Scientist: The target is an RNase A-like domain-containing protein from Geobacillus stearothermophilus: MAKHVAQTDNDLIKRANGKEKSDATSYTNKNTAISVIDKTIKQNAEDIANWLLNTDIDTKTLLYTSKESIGKGVYRGEKNVHRDIRQAVTVLKRDPSAKEGFIILTSFPVLKWRGK

The starting binder is a nanobody, numbered sequentially along its chain: DVQLVESGGGLVNPGGSLRLSCAASGRSVSRYNMGWFRQAPGKEREFVVAITVDGIIKDAVSLEGRFTISRDNAKNTVYLQINSLRPEDTAVYYCASGDPDSVYGIDSEEYYEYWGQGTLVTVSS

Computed backbone of the complex, before any changes:
Amino acid sequence: MAKHVAQTDNDLIKRANGKEKSDATSYTNKNTAISVIDKTIKQNAEDIANWLLNTDIDTKTLLYTSKESIGKGVYRGEKNVHRDIRQAVTVLKRDPSAKEGFIILTSFPVLKWRGK
Amino acid sequence: DVQLVESGGGLVNPGGSLRLSCAASGRSVSRYNMGWFRQAPGKEREFVVAITVDGIIKDAVSLEGRFTISRDNAKNTVYLQINSLRPEDTAVYYCASGDPDSVYGIDSEEYYEYWGQGTLVTVSS
Repeated sequence: MAKHVAQTDNDLIKRANGKEKSDATSYTNKNTAISVIDKTIKQNAEDIANWLLNTDIDTKTLLYTSKESIGKGVYRGEKNVHRDIRQAVTVLKRDPSAKEGFIILTSFPVLKWRGK
Repeated sequence: DVQLVESGGGLVNPGGSLRLSCAASGRSVSRYNMGWFRQAPGKEREFVVAITVDGIIKDAVSLEGRFTISRDNAKNTVYLQINSLRPEDTAVYYCASGDPDSVYGIDSEEYYEYWGQGTLVTVSS
């Protein structure tokens, strides 16, 4: 989670141009990340329940689109910082010991992602 | 043993369309994240598109939505629909499979554990 929250422009540029050559993104701050995660879970409650009850798949990936900017990012191989990102992905992992039956594995803003 | 076998490549005219298939064995496409990459002559392999188990899609920035990924769980097959083909789309196209426990880096080669041997698409110039 640390690499996806409150990162500097230089951190993101380095990550996007590093060994893995992947998009690099960051939530504006921790409060934004927490709010986005909470809204993502609430918006997808029925889909999450179906995943827990009717499948044996260990993880669940969810896409959320915000009405407001939630962070910034750099496309792989680029140095231009996109400062108005409004989509995020949250990954849940099945965990029978957790109250809700799952935990938050990771969450990050995304560039060029879309739903089904 | 996990195997991915691409097919459907061939010679096509500019502006045409082509549908590539990736037949999987040893692994269910319904349970893993799947991606398409391509490698043009003399260039590094590049990301095209990926789909998560949950149907969420990551597109490559530079390809302008001309590439559509889909999955047929009953046939254990992933497809790549390529529209408005251009000579620069000439490449060997690869299917890849990655662990659904992580989705970060789904646009990176290092994310993927298994790769097909590729199918050649040639767009006449």

Where does it sit?

Colleague: CDR2 and CDR3 lie against target strands bearing Thr59 to Leu63 and Phe108, and loops bearing Glu20 to Asp23 and Trp113. Every structure and binding effect here is computed, not measured. Mutations are always in the binder, and each candidate is compared with the template, the best design so far.

Scientist: Take Arg31 to Leu with Ile56 to Tyr. Arg31, in CDR1, forms a salt bridge with target Asp56. Ile56, in CDR2, packs against target Thr61, Leu62, Leu63 and Trp113. Upgrade or downgrade?

Colleague: A predicted downgrade. Leu31 trades the bridge for contact with target Ile57, while Tyr56 extends to target Gly115 and Lys116. The lost charge pair or the ring's bulk could be responsible.

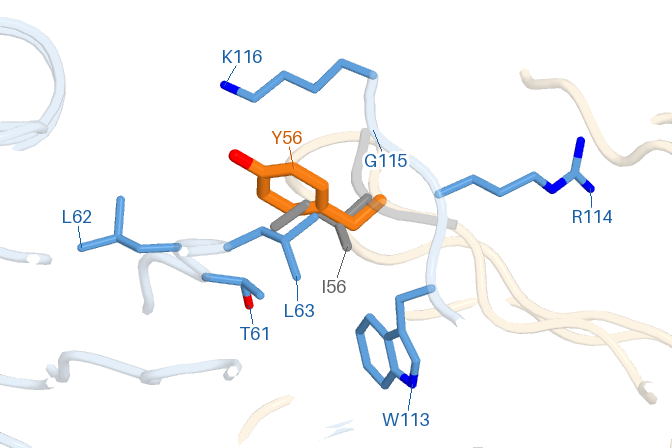
Ile56 to Tyr near target Leu62, Leu63 and Trp113, with the old side chain gray, the new orange and the target blue. Each close-up shows one of several predicted models, with close polar atoms joined by dashes; the text follows the consensus of the predictions, so the two can differ.

Scientist: Does Arg31 to Gly with Ile57 to Leu gain or lose affinity? Binder Ile57, in CDR2, rests on target Arg114, and their backbones hydrogen-bond.

Colleague: It loses heavily in the prediction. Neither new residue holds a contact, and CDR3 loosens from target Thr59, suggesting that the binder shifts.

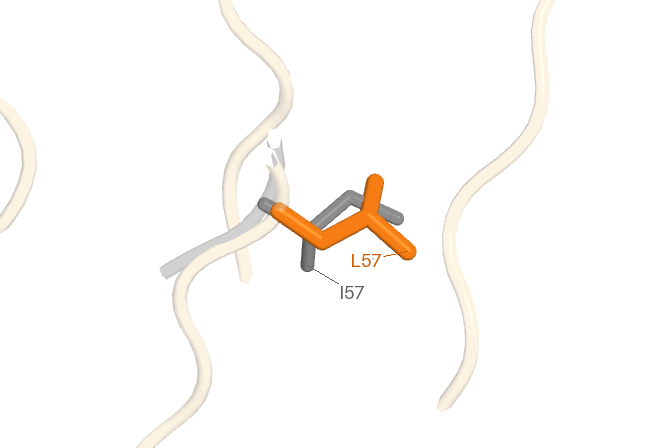
Ile57 to Leu, with the old binder laid onto the new pose and no target residue near enough to draw.

Scientist: What's the verdict on Ile57 to Thr with Asp101 to Glu? Asp101, in CDR3, touches target Thr59 and pairs with target Lys93, close to the target's like-charged Asp58.

Colleague: Favourable: modelled binding improves, and this becomes the template. Thr57 keeps the backbone bond. Glu101 keeps the salt bridge and adds packing against target Lys93 and Leu105, which may help, though the mutations aren't separated.

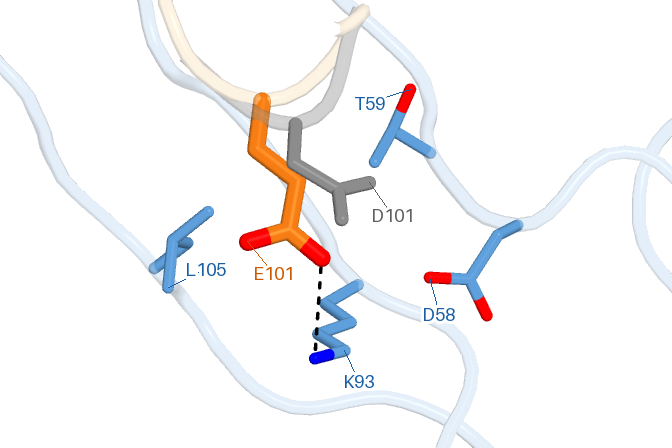
Asp101 to Glu among target Asp58, Thr59, Lys93 and Leu105.

Scientist: Is Val53 to Pro with Asp99 to Asn an upgrade or a downgrade? Val53, in CDR2, touches target Ile57; Asp99, in CDR3, has no steady partner.

Colleague: A sideways move in the prediction, so the template stays. Neither replacement holds a contact, suggesting that Val53's contributes little.

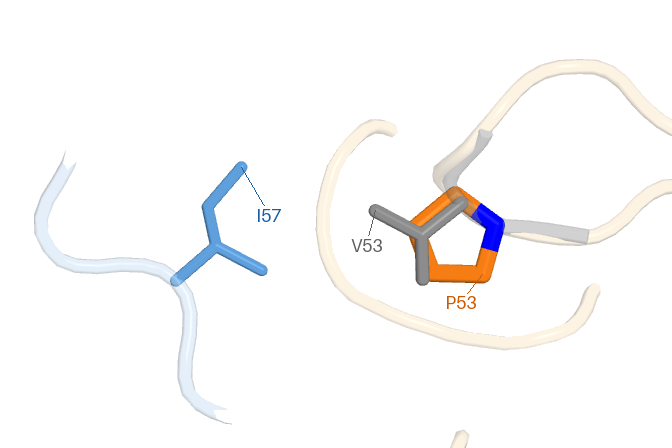
Val53 to Pro beside target Ile57.

Scientist: Does Lys58 to Ile with Asp107 to Leu lose or gain affinity? Lys58, in CDR2, pairs with target Asp23 and lies against target Trp113. Asp107, in CDR3, hydrogen-bonds to target Ser22 and Asp23's backbone.

Colleague: Predicted affinity falls sharply, and no reliable placement emerges. Hydrophobic side chains cannot replace those polar interactions, which plausibly explains it.

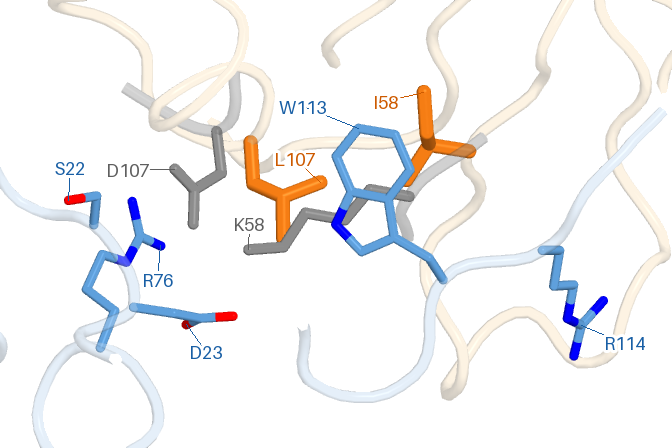
Asp107 to Leu and Lys58 to Ile near target Ser22, Asp23 and Trp113.

Scientist: Your verdict on Thr57 to Ile with Glu110 to Ser? Thr57 has its backbone bond, and Glu110, in CDR3, sits near the target's like-charged Glu20.

Colleague: Neutral, with computed binding about unchanged. Binder Ile57 regains packing on target Arg114. Ser110 hydrogen-bonds to target Glu20, but binder Tyr111 stops doing so, perhaps an even exchange.

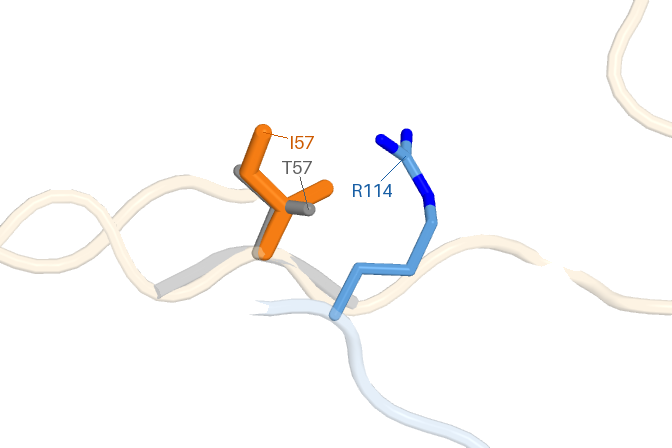
Thr57 to Ile beside target Arg114.

Scientist: Consider Asp107 to Glu with Tyr111 to Lys. Asp107 holds target Ser22 and Asp23, while Tyr111, also in CDR3, packs and hydrogen-bonds with target Glu20. Upgrade or downgrade?

Colleague: A predicted upgrade, and the new template. Glu107 keeps the bond to Asp23's backbone, packs on target Ser22 and Arg76, and bonds to Arg76 through its own backbone. Lys111 has no steady partner, but binder Tyr104 now bonds to Glu20, and binder Glu110's like-charge contact fades. Either mutation could drive this rearrangement.

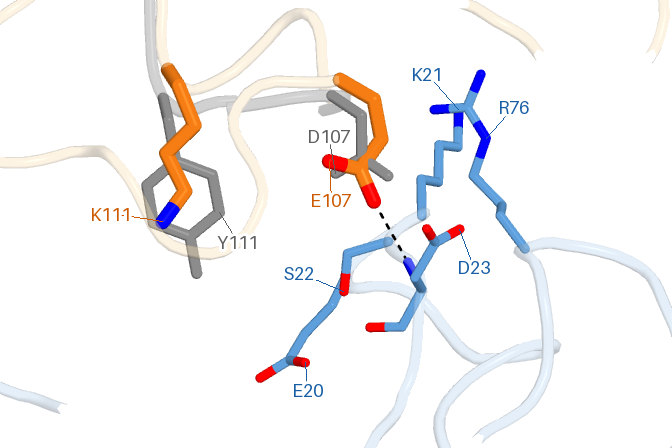
Asp107 to Glu and Tyr111 to Lys near target Glu20, Ser22, Asp23 and Arg76.

Scientist: Does Arg31 to Tyr with Tyr104 to Ser gain or lose affinity? Arg31 has its bridge. Tyr104, in CDR3, packs against target Lys3, His4 and Phe108 and hydrogen-bonds to target Arg15, Glu20 and Ser22.

Colleague: A large predicted loss, with no dependable pose. Serine is too short to replace that network, but Tyr31 could equally be the cause.

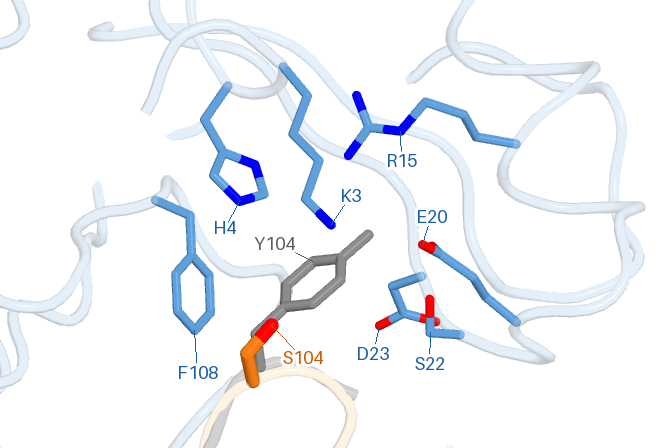
Tyr104 to Ser, laid onto the earlier pose, near target His4, Arg15, Glu20 and Phe108.

Scientist: What's the verdict on Ile56 to Val with Lys58 to Phe? Both touch target Trp113; Ile56 also covers the two target leucines, and Lys58 pairs with target Asp23.

Colleague: Unfavourable, with weaker modelled binding. Val56 no longer reaches Leu62 or Leu63. Phe58 packs on target Val89 and Trp113 but cannot form the salt bridge. Both losses probably count.

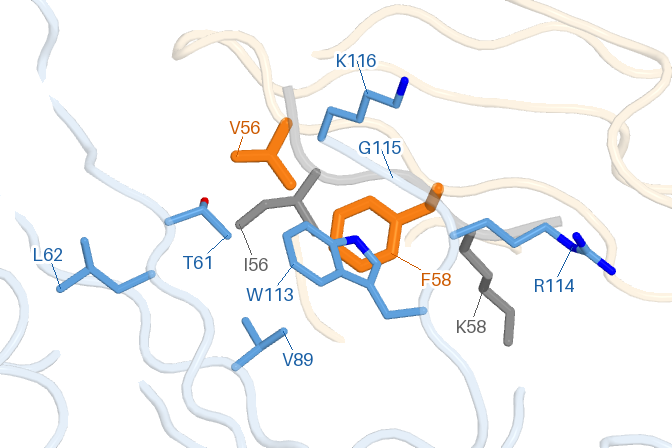
Ile56 to Val and Lys58 to Phe near target Leu62, Val89 and Trp113.

Scientist: Upgrade or downgrade for Arg31 to Lys with Glu101 to Thr? The old residues form salt bridges with target Asp56 and Lys93, respectively.

Colleague: Neither, as computed. Lys31 preserves its bridge. Thr101 gives up the other but still packs on target Thr59 and Leu105. Removing a negative charge near target Asp58 may compensate.

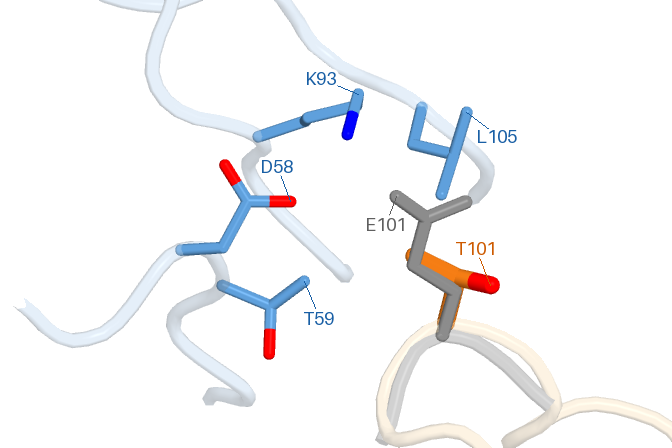
Glu101 to Thr among target Asp58, Thr59, Lys93 and Leu105.

Scientist: Does Asp59 to Tyr with Glu101 to Gln lose or gain affinity? Asp59, in CDR2, pairs with target Arg114, and Glu101 with target Lys93.

Colleague: Neither gain nor loss is predicted. Tyr59 packs against Arg114, while Gln101 hydrogen-bonds to target Asp58 and keeps touching target Thr59 and Leu105. Both bridges appear replaceable.

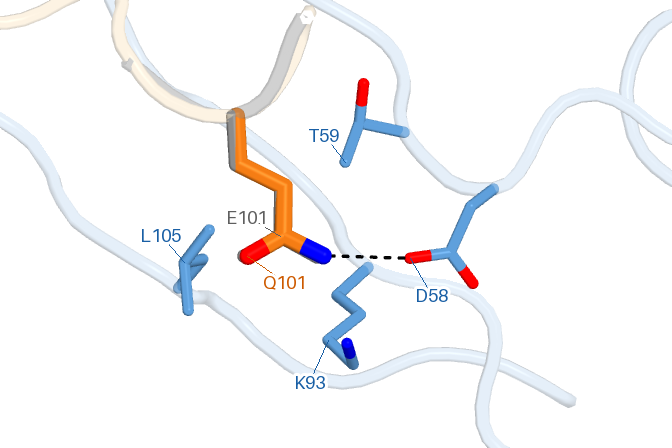
Glu101 to Gln among target Asp58, Thr59, Lys93 and Leu105.

Scientist: The verdict on Arg31 to Ile with Glu107 to Lys? Arg31 pairs with target Asp56; Glu107 contacts target Ser22, Asp23 and Arg76.

Colleague: Strongly unfavourable in the model, which cannot settle on a pose. Lysine might be repelled by Arg76, and isoleucine cannot pair with Asp56.

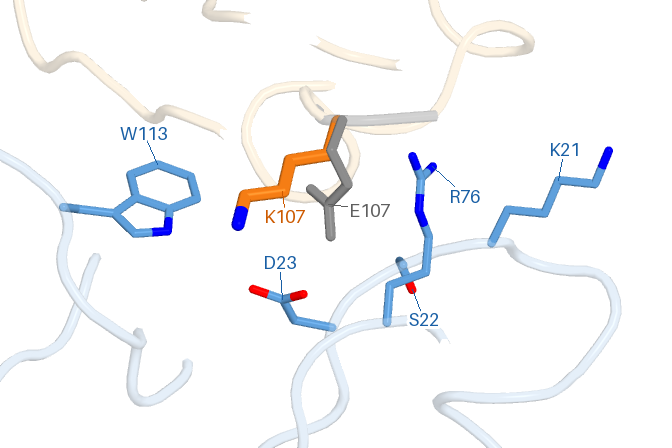
Glu107 to Lys, laid onto the earlier pose, near target Ser22, Asp23 and Arg76.

Scientist: Is Arg31 to His with Thr57 to Ser an upgrade or a downgrade? The old residues bond to target Asp56 and Arg114's backbone, respectively.

Colleague: Computed binding moves sideways. His31 hydrogen-bonds to Asp56 and touches target Ile57, and Ser57 retains the backbone bond. Keeping both polar links seems sufficient.

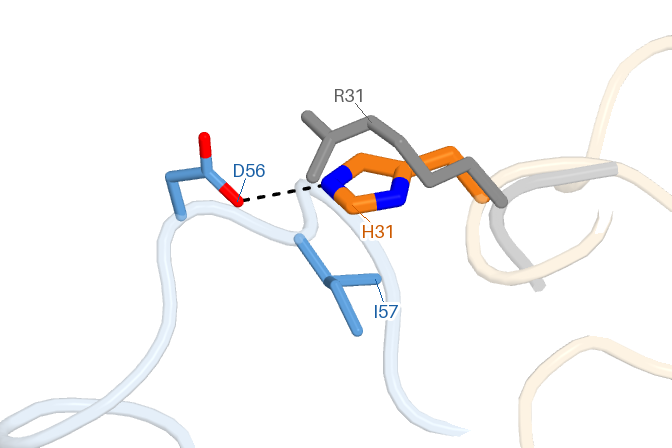
Arg31 to His beside target Asp56 and Ile57.

Scientist: Does Glu107 to Tyr with Glu110 to His gain or lose affinity? Glu107 sits against target Ser22 and Arg76, while Glu110 only grazes target Glu20.

Colleague: It is expected to lose a great deal, and its placement is uncertain. Given how little Glu110 touches, I suspect the bulky, uncharged ring at 107.

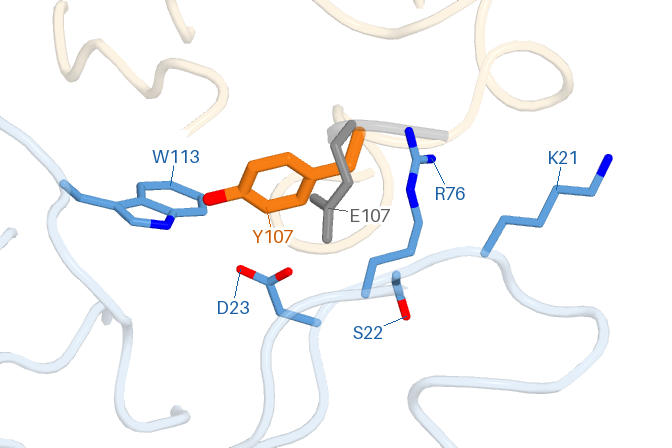
Glu107 to Tyr, laid onto the earlier pose, near target Ser22, Asp23 and Arg76.

Scientist: Your verdict on Glu101 to Lys with Tyr104 to Ala? Glu101 pairs with target Lys93, near target Asp58, and Tyr104 has its broad network around target Arg15 and Phe108.

Colleague: Neutral in the prediction. Lys101 packs on target Thr59, Lys93 and Leu105, Ala104 touches only Phe108, and the binder's framework Glu44 regains a bridge to target Lys21. The contacts don't fully explain this tolerance, but Tyr104 seems dispensable here.

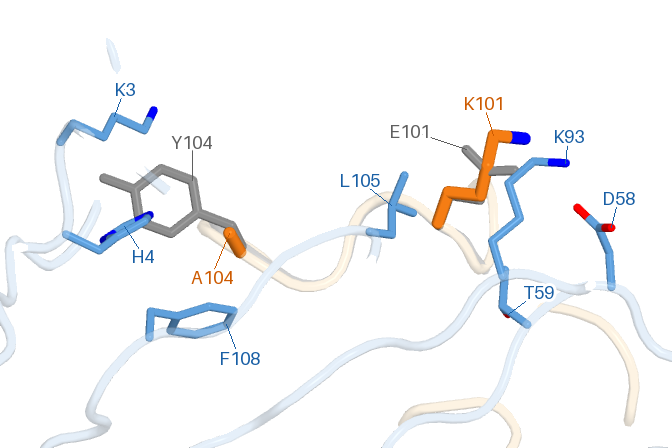
Glu101 to Lys and Tyr104 to Ala near target Asp58, Lys93, Leu105 and Phe108.

Scientist: Upgrade or downgrade for Lys58 to Phe with Tyr104 to Phe? Lys58 holds target Asp23 and Trp113; Tyr104 bonds to target Arg15, Glu20 and Ser22.

Colleague: A steep predicted downgrade. Phe104 keeps its packing without the hydrogen bonds. Phe58 makes only glancing contacts, and binder Val103 and Ile106 leave Trp113. Since Ala104 is tolerated in another pairing, losing Lys58 is the likelier cause.

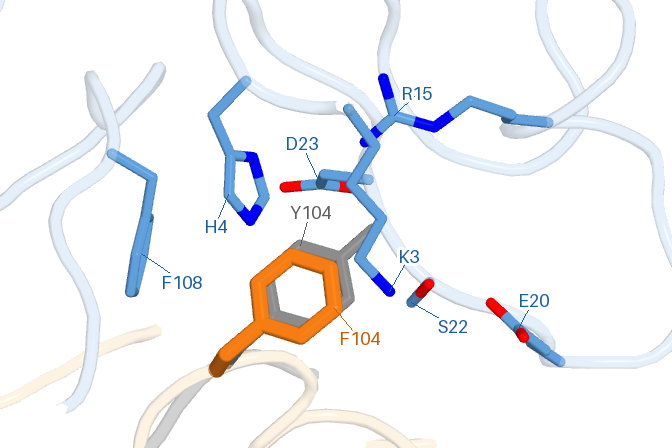
Tyr104 to Phe near target His4, Arg15, Glu20 and Phe108.

Scientist: Does Thr57 to Tyr with Ser108 to Tyr lose or gain affinity? Thr57 bonds to the backbone of target Arg114, and Ser108, in CDR3, to that of target Glu20.

Colleague: It loses modelled affinity. Tyr57 keeps its bond and adds packing. Tyr108 bonds to target Lys19's backbone and lies against target Glu20 and Lys21, while binder Tyr104 loses its Glu20 bond. Crowding may matter, but the contacts don't settle it.

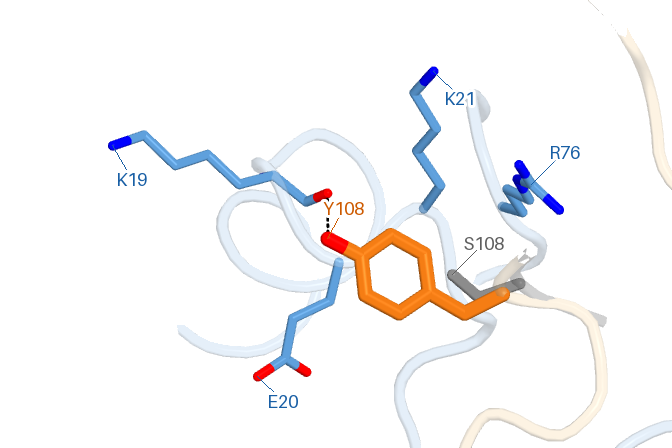
Ser108 to Tyr near target Lys19, Glu20 and Lys21.

Scientist: What's the verdict on Asp54 to His with Lys58 to Met? Asp54, in CDR2, pairs with target Lys60 and bonds to target Thr61's backbone. Lys58 pairs with target Asp23.

Colleague: Unfavourable, with much weaker predicted binding. His54 bonds to target Thr59's backbone instead, and Met58 keeps only the packing on target Trp113. Losing both salt bridges probably outweighs what remains.

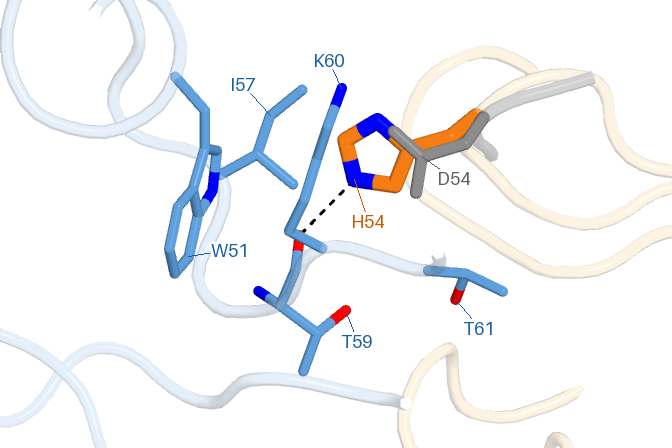
Asp54 to His near target Thr59, Lys60 and Thr61.

Scientist: Which design is best overall?

Colleague: The template carrying Ile57 to Thr, Asp101 to Glu, Asp107 to Glu and Tyr111 to Lys, predicted to bind far better than the start: DVQLVESGGGLVNPGGSLRLSCAASGRSVSRYNMGWFRQAPGKEREFVVAITVDGITKDAVSLEGRFTISRDNAKNTVYLQINSLRPEDTAVYYCASGDPESVYGIESEEKYEYWGQGTLVTVSS

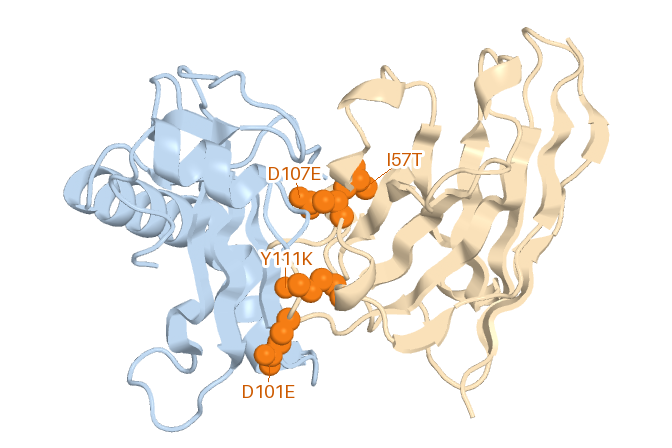
The final complex, target pale blue and binder pale orange, with side chains that differ from the start as orange spheres.

Scientist: What does this target want from a binder?

Colleague: The predictions favor a hydrophobic centre with well-placed charges around it, though paired mutations leave individual roles inferred. Binder Ile56, Val103 and Ile106 cover target Trp113. Binder Lys58 pairs with target Asp23, Asp54 with target Lys60, and Glu107 fits against target Ser22 and Arg76. Binder position 31 suits Arg, Lys or His, which can bond to target Asp56, and position 57 suits Thr, Ser or Ile, preserving the backbone bond to target Arg114. Position 101 accepts varied side chains that reach target Thr59 and Leu105.

Avoid hydrophobic replacements for Lys58, non-acidic residues at 107, and residues at 31 that lose the Asp56 link. Be wary of resizing Ile56 or enlarging Ser108, since extra contacts alone do not ensure better predicted binding.